# Designing a nanobody against methylamine utilization protein

How does a binder grip a surface where greasy side chains lie among acidic ones and stretches of exposed backbone? It has to cover the hydrophobic groups without stripping water from polar groups and leaving them unpaired. That is the problem at this site on the methylamine utilization protein from Rhodospirillales. All structures and binding outcomes here are computed predictions, not measurements.

Target sequence: MRKAIALLTMGLITVGSTVWACSIVVEQRNRSFLQKEISIKIGDKVIFVNSDDYGHNVYSETDGSSFDIGLQEPGERLSVVFDTPGTVEVKCRIHPRMQLTVEVVE

Starting nanobody: QVQLVESGGGSVQAGGSLRLSCAASGKTLSNYVVGWFRQAPGKEREGVAALSIFNGKTYYADSVKGRFTVSLDNAKNTVYLQMNSLKPEDTALYYCAAVRATAGAVLNPRDYSYWGQGTQVTVSA

Predicted structure:
């Protein structure tokens, strides 16, 4: 069962610096990330969805933001939190032409 | 999914040592980042140490560098935190956490998906 309801009861005040995590979906299809560039806030999650019938991967070697989710099976949805401001270059180890730029802003 | 169970907490005098264990079940942690976190009463949960299993890198908070060591036993699917030269300031509830991947500060608790229930460490003066 979902437990996210408690986060919504904190109330949103446009004046305060109330940060809450948002999710952005990036689909991988035809050996491509469907977006070429996205802009997100610190602490947002990117949900990577493999919509091909073969394996993918999501990784980065950007200093301070390196990660590697390993093998991503067909249909798999995997979240990565981006918690360092800056530009993160995201790639696939299996398909070298796949690139996504993630701009993480304050 | 991944279940994490901490053990090895207890009471020790300042200058002593403890080894915490984080046993994982459900999945092998081969591409996970495993972190140790602690929370003292009235304080925010803070990162202590982490191990990125996919590349073997270790990370430490400045306050514990040189005193704490994180390690992995693959056969037992268990991550350890060796805590040496303990200080009263190290007194806290210690948590093990895991995440498939994180693109940022490895010691940030908000990045982690799976959490253990915690084990108490008390260091007397």
């Amino acid at each position: 069962m979902r437990k996210a309801i408690a986060l919504l009861t904190m109330g949103l005040i446009t004046v305060g610096s109330t940060v809450w995590a948002c999710s952005i979906v990036v689909e991988q299809r035809n050996r491509s990330f469907l977006q070429k560039e996205i802009s997100i806030k610190i602490g947002d999650k990117v949900i990577f969805v493999n919509s091909d019938d073969y394996g993918h991967n999501v990784y980065s070697e950007t200093d301070g933001s390196s990660f590697d989710i390993g093998l991503q099976e067909p249909g798999e949805r995997l979240s990565v939190v981006f918690d360092t401001p800056g530009t993160v270059e995201v790639k696939c180890r299996i398909h070298p032409r796949m690139q996504l730029t993630v701009e993480v802003v304050e | 999914q991944v279940q994490l169970v901490e053990s090895g907490g207890g009471s020790v005098q300042a200058g002593g040592s403890l080894r915490l264990s984080c046993a994982a079940s459900g999945k092998t942690l081969s591409n996970y980042v495993v972190g140790w976190f602690r929370q003292a009463p009235g304080k925010e949960r803070e990162g202590v140490a982490a191990l990125s299993i996919f590349n073997g890198k270790t990370y430490y908070a400045d306050s514990v560098k040189g005193r704490f060591t994180v390690s992995l036993d693959n056969a037992k699917n268990t991550v350890y935190l060796q805590m040496n030269s303990l200080k009263p300031e190290d007194t806290a509830l210690y948590y093990c956490a895991a995440v498939r991947a994180t693109a940022g500060a490895v010691l940030n608790p908000r990045d982690y998906s799976y959490w253990g229930q915690g084990t108490q460490v008390t260091v007397s003066a």

Numbering is sequential along each chain and follows no antibody scheme. The site spans the target's loop from G64 to L71, strand residues from E76 to F82, and the loop residues D83 and T84. The binder meets it mainly through CDR3, its third binding loop, joined by N31 in CDR1 and F54 in CDR2. Each mutant is compared with the parent, meaning the best design so far.

## CDR3 and CDR2 along the target's loop and strand

Does R100G+G104A compromise binding?

Result: Yes, predicted binding is severely compromised. In the parent, R100 of CDR3 hydrogen-bonds to the backbone of target I69 and L71, lies against I69 and L78, and forms a salt bridge with E76. Binder G104 only grazes the target. The mutant has no reliable modelled placement. Removing the arginine side chain is a likely cause, though the added methyl at 104 may contribute.

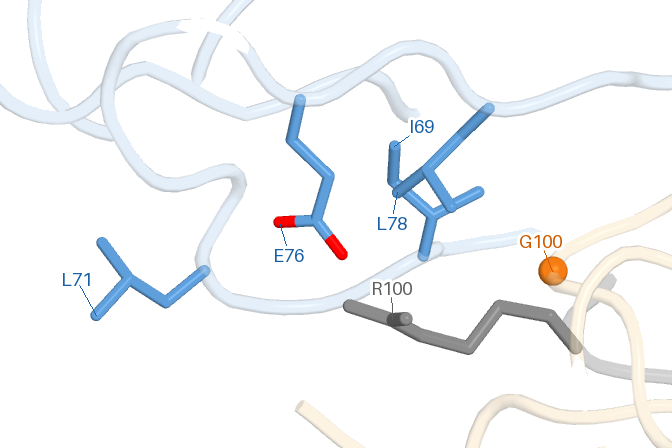
R100G near target I69, L71, E76 and L78, with the old side chain gray, the new one orange and target residues blue. These views use one predicted model apiece and draw its polar contacts as dashes; the text counts only contacts that most of the models share.

With F54Y+R100F, is binding tightened or loosened?

Result: Greatly loosened, by the look of the prediction. Binder F54 originally rests against target F67 and D68, and tyrosine adds a hydroxyl to its ring. Phenylalanine at 100 offers bulk but no charge or side-chain hydrogen bonds. The mutant's position on the target is uncertain, and the two effects cannot be separated.

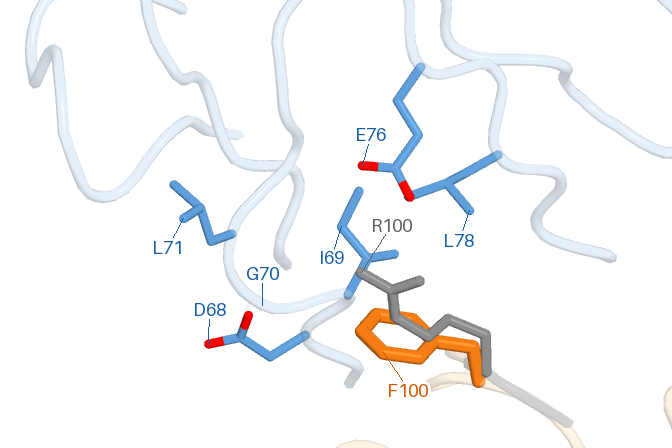
R100F overlaid on the parent's pose, near target I69, L71, E76 and L78.

Is A103N an upgrade?

Result: No, a large predicted downgrade. A103 in CDR3 nestles against target S65, F67 and F82 while its backbone hydrogen-bonds to that of V81 and D83. No dependable arrangement emerges with asparagine, which suggests that a larger, polar side chain fits this partly aromatic niche poorly.

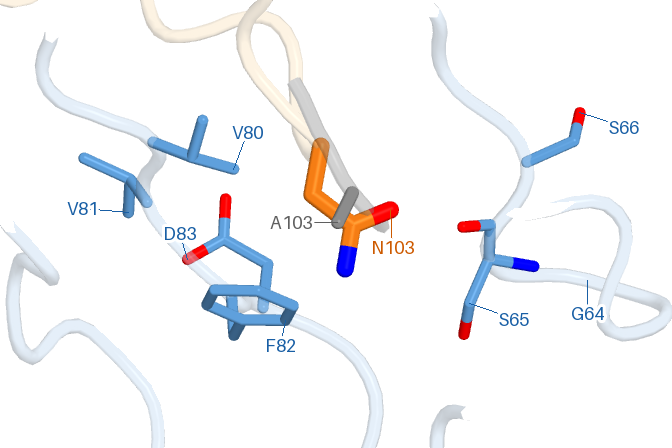
A103N among target S65, V81, F82 and D83.

Does the R100Y mutant bind the target more tightly than the parent?

Result: No; modelled binding is much weaker. Tyrosine can donate a hydrogen bond, but it cannot replace the salt bridge to target E76 or easily copy arginine's reach to the I69 and L71 backbone. The complex is no longer well defined, and this time position 100 alone is responsible.

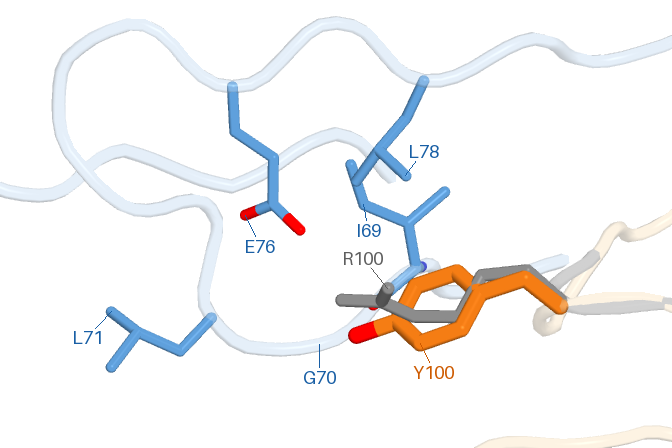
R100Y overlaid on the parent's pose, beside target I69, L71, E76 and L78.

Is binding worse or better with F54L+N108D?

Result: Far worse, as computed. Leucine removes the binder's aromatic ring from beside target F67 and D68. In CDR3, aspartate replaces an amide that hydrogen-bonds to target D83 with a charge that could repel it. Either could matter, and there is no trustworthy structure to decide between them.

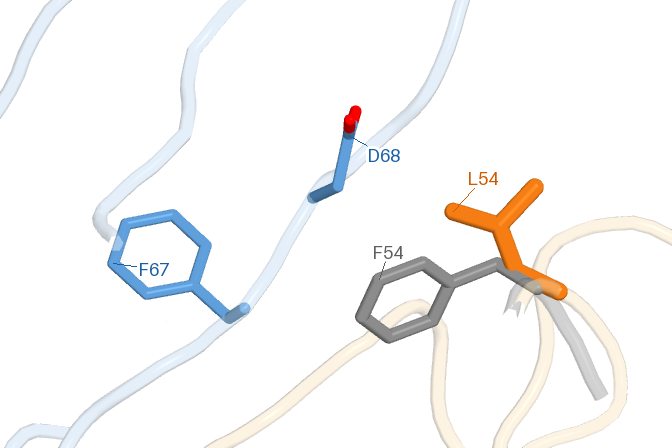
F54L overlaid on the parent's pose, next to target F67 and D68.

Does A101D compromise binding?

Result: Yes, binding is predicted to suffer badly. A101 in CDR3 sits against the hydrophobic target residues F67 and I69, whereas the mutant cannot be placed with any certainty. Burying a carboxylate there probably costs its hydration and offers little in return.

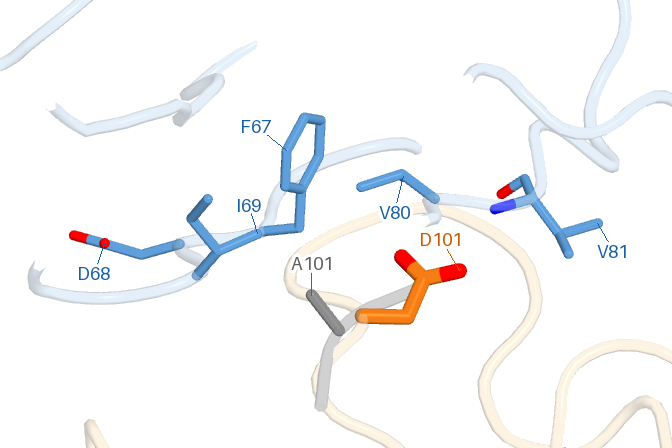
A101D overlaid on the parent's pose, near target F67, D68 and I69.

## CDR3 around target D83 and beyond

With N108Q+R110Q, is binding tightened or loosened?

Result: Loosened, going by the prediction. Glutamine lengthens the binder amide that hydrogen-bonds to target D83. It also removes the positive charge of binder R110, which only brushes target G43 and D83. Altered reach or lost attraction could explain the decline, but the mutant's contacts are too uncertain to tell.

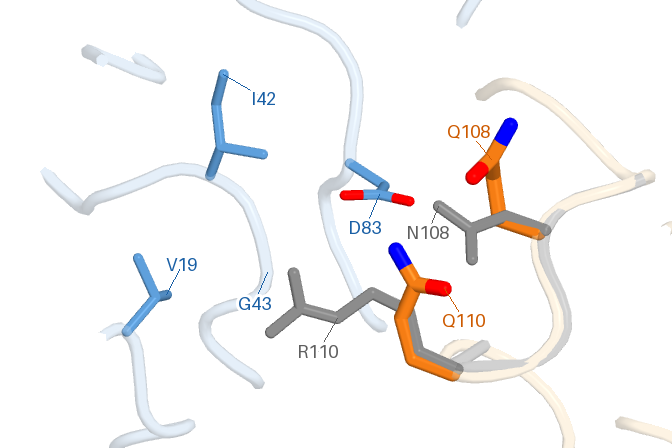
N108Q+R110Q overlaid on the parent's pose, with target V19, I42, G43 and D83.

Is N108I+D111H an upgrade?

Result: Yes, a large predicted upgrade. Binder D111 touches target V81 but holds a negative charge close to D83. H111 keeps the V81 contact, leans on D83 and hydrogen-bonds to it. Binder I108 gives up asparagine's bond to D83 and makes no lasting contact.

Backbone hydrogen bonds shift too: binder G104 gains one to target V81 and binder A105 to target D83, while binder A103 loses its link to D83. Trading repulsion for a hydrogen bond plausibly explains the gain, although neither substitution is tested alone. Both are carried forward into the new parent.

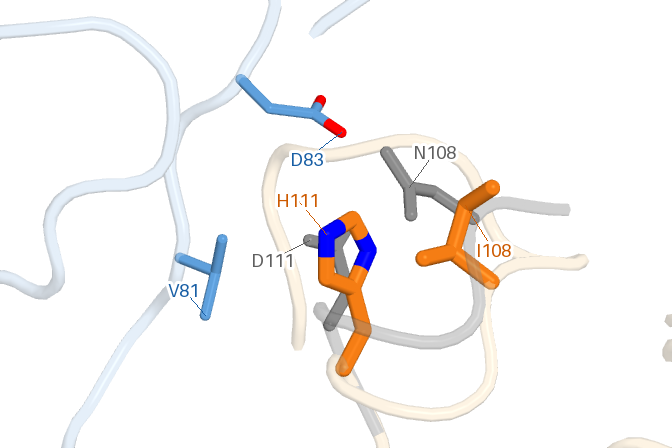
N108I+D111H with target V81 and D83.

Does the R100W+R110G mutant bind more tightly than this parent?

Result: No; binding is expected to be much weaker. Binder R110 only skims target G43, whereas R100 bonds to target E76 and the I69 and L71 backbone. The mutant finds no convincing placement. Given R100Y, tryptophan is the likelier culprit, though glycine could also make CDR3 floppier.

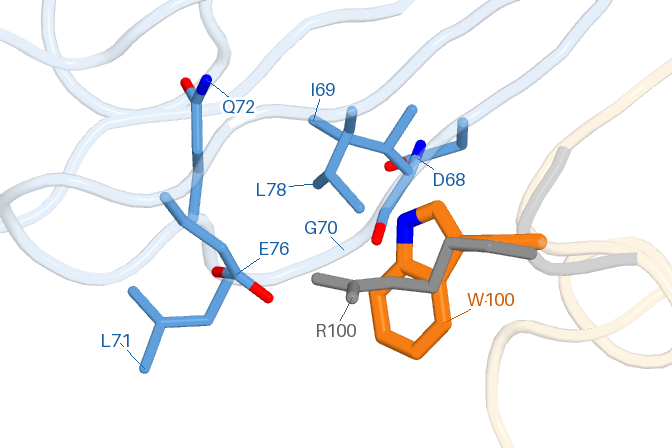
R100W overlaid on the parent's pose, near target I69, L71, E76 and L78.

Is binding worse or better with T102W?

Result: Much worse in the prediction. T102 in CDR3 makes only glancing contact with target S66, F67, V80 and V81. Tryptophan presses against V81 and D83, and binder A103 regains its backbone bond to D83. However, binder A101 loses target I69, and binder G104 and H111 lose their holds on target V81. The bulky ring appears to make its contacts at its neighbours' expense.

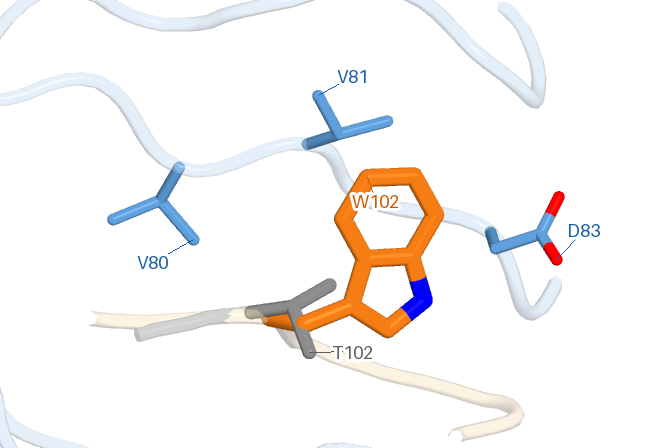
T102W beside target V80, V81 and D83.

Does A105R compromise binding?

Result: It doesn't; it strengthens predicted binding. A105 in CDR3 reaches target D83 through a backbone hydrogen bond, whereas arginine forms a salt bridge with it. Binder A103 recovers its backbone bond to target D83 as binder G104 loses its own to target V81. Pairing opposite charges is the probable benefit, and A105R joins N108I+D111H in the parent.

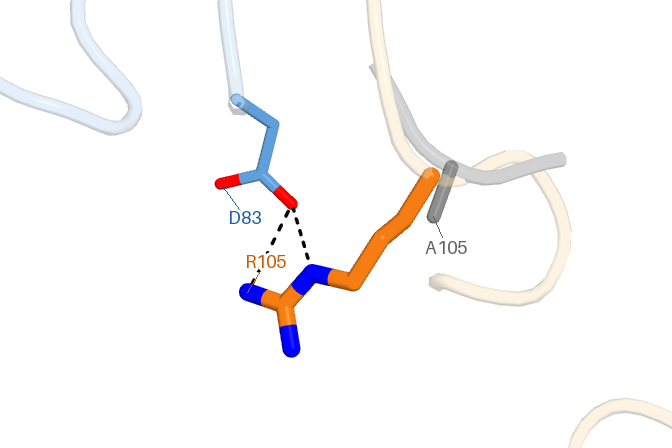
A105R with target D83.

## CDR1 and CDR3 around target I69

With N31K, is binding tightened or loosened?

Result: Loosened, to judge by the computed complex. N31 in CDR1 lies against target I69 and G70, but the longer, charged lysine finds no stable partner. A hydrogen bond that the current parent makes from R110 to the backbone of target G43 also disappears.

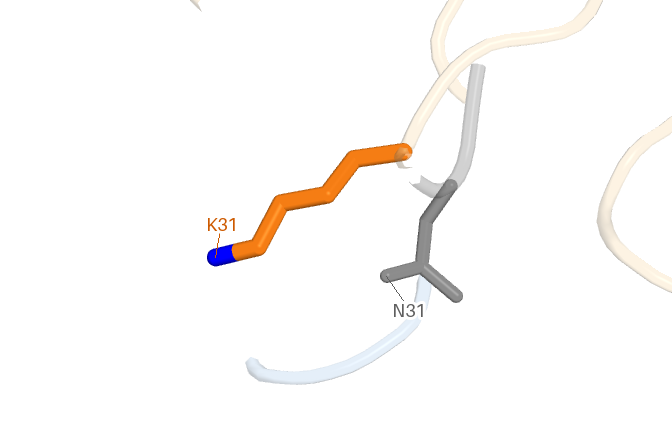
N31K, with the parent overlaid on the mutant's pose.

Is N31A an upgrade?

Result: No, a steep predicted downgrade. Alanine keeps only a faint touch on target I69 and none on G70. It seems too short to fill the space that asparagine occupies.

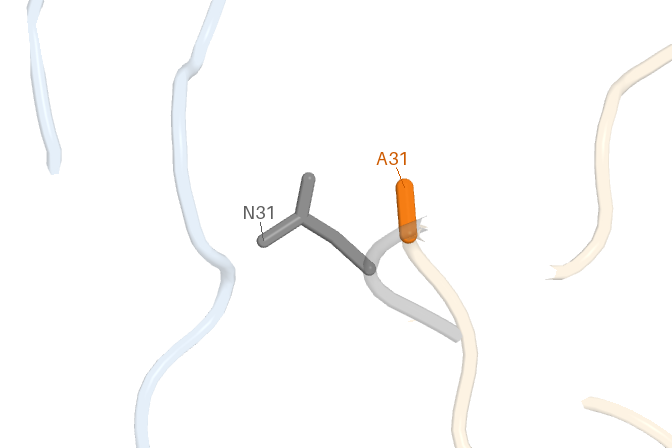
N31A, with the parent overlaid on the mutant's pose.

Does the N31L mutant bind more tightly than the parent?

Result: No; computed binding is far weaker. Leucine is close to asparagine in size, yet it fails to maintain contact with target I69 and G70. Taken with lysine and alanine, this suggests that the amide's shape or polarity matters. The contacts do not explain why lysine costs less than the others.

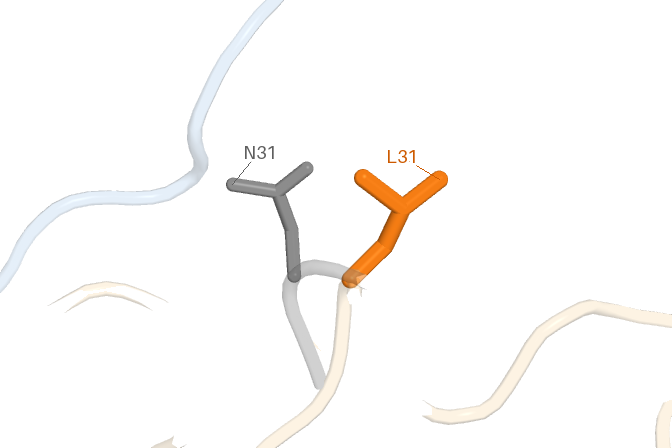
N31L, with the parent overlaid on the mutant's pose.

Is binding worse or better with R100S?

Result: Far worse, as modelled. Serine still touches target L78 but loses the E76 salt bridge and the bonds to the I69 and L71 backbone. Binder A101 shifts from target I69 to V80, and binder K27 takes up a salt bridge with target E76. That replacement does not rescue the design, so arginine probably supplies more than charge.

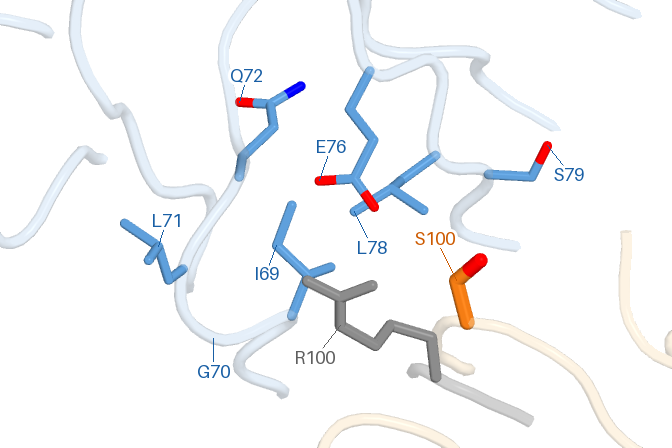
R100S near target I69, L71, E76 and L78.

## CDR2 and the target's loop

Does S52K compromise binding?

Result: It doesn't; binding is predicted to strengthen. S52 in CDR2 has no consistent contact, while lysine hydrogen-bonds to both the side chain and the backbone of target S66. Its length seems to bridge a gap that serine cannot.

Binder G104 and R105 gain backbone hydrogen bonds to target V81 and D83, respectively. In exchange, binder R100 stops resting on target I69, and binder A103 and R110 lose their bonds to the backbone of target D83 and G43. The substitution is kept.

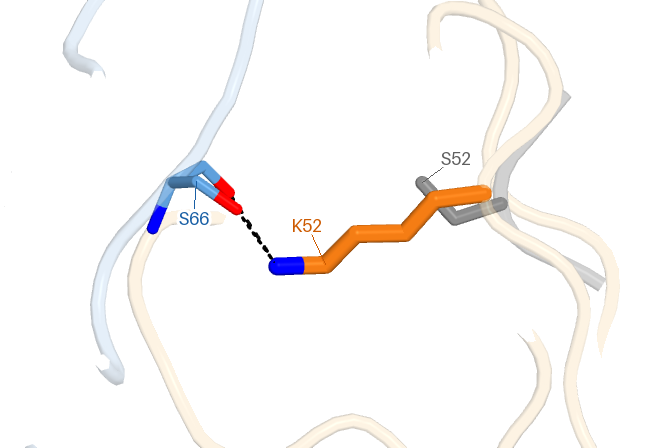
S52K with target S66.

## The whole interface

The best design overall is S52K+A105R+N108I+D111H. It is predicted to bind far better than the starting nanobody, and its interface is modelled with confidence.

Final sequence: QVQLVESGGGSVQAGGSLRLSCAASGKTLSNYVVGWFRQAPGKEREGVAALKIFNGKTYYADSVKGRFTVSLDNAKNTVYLQMNSLKPEDTALYYCAAVRATAGRVLIPRHYSYWGQGTQVTVSA

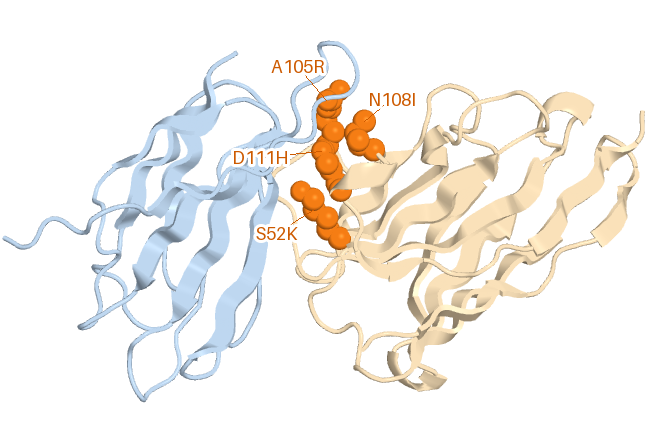
The final complex, with the target pale blue, the binder pale orange and side chains that differ from the start as orange spheres.

The predictions favor a binder with arginine at 100, which engages target E76, L78 and the I69 and L71 backbone together. They favor small, nonpolar side chains at binder 101 and 103, against target F67, I69 and F82, with the backbone of binder A103 and G104 bonded to target V81.

Around target D83, they favor a positive charge at binder 105 and histidine over aspartate at 111, the latter tested only alongside isoleucine at 108. Along the target's loop, they favor asparagine at binder 31 and a long hydrogen-bond donor, lysine, at 52. Binder F54 covers target S66, F67 and D68, although the need for its ring is never tested in isolation.

The changes to avoid, by these predictions, are aromatic or short replacements for binder R100, an acid at 101, great bulk at 102, a larger polar group at 103, and lysine, alanine or leucine at 31.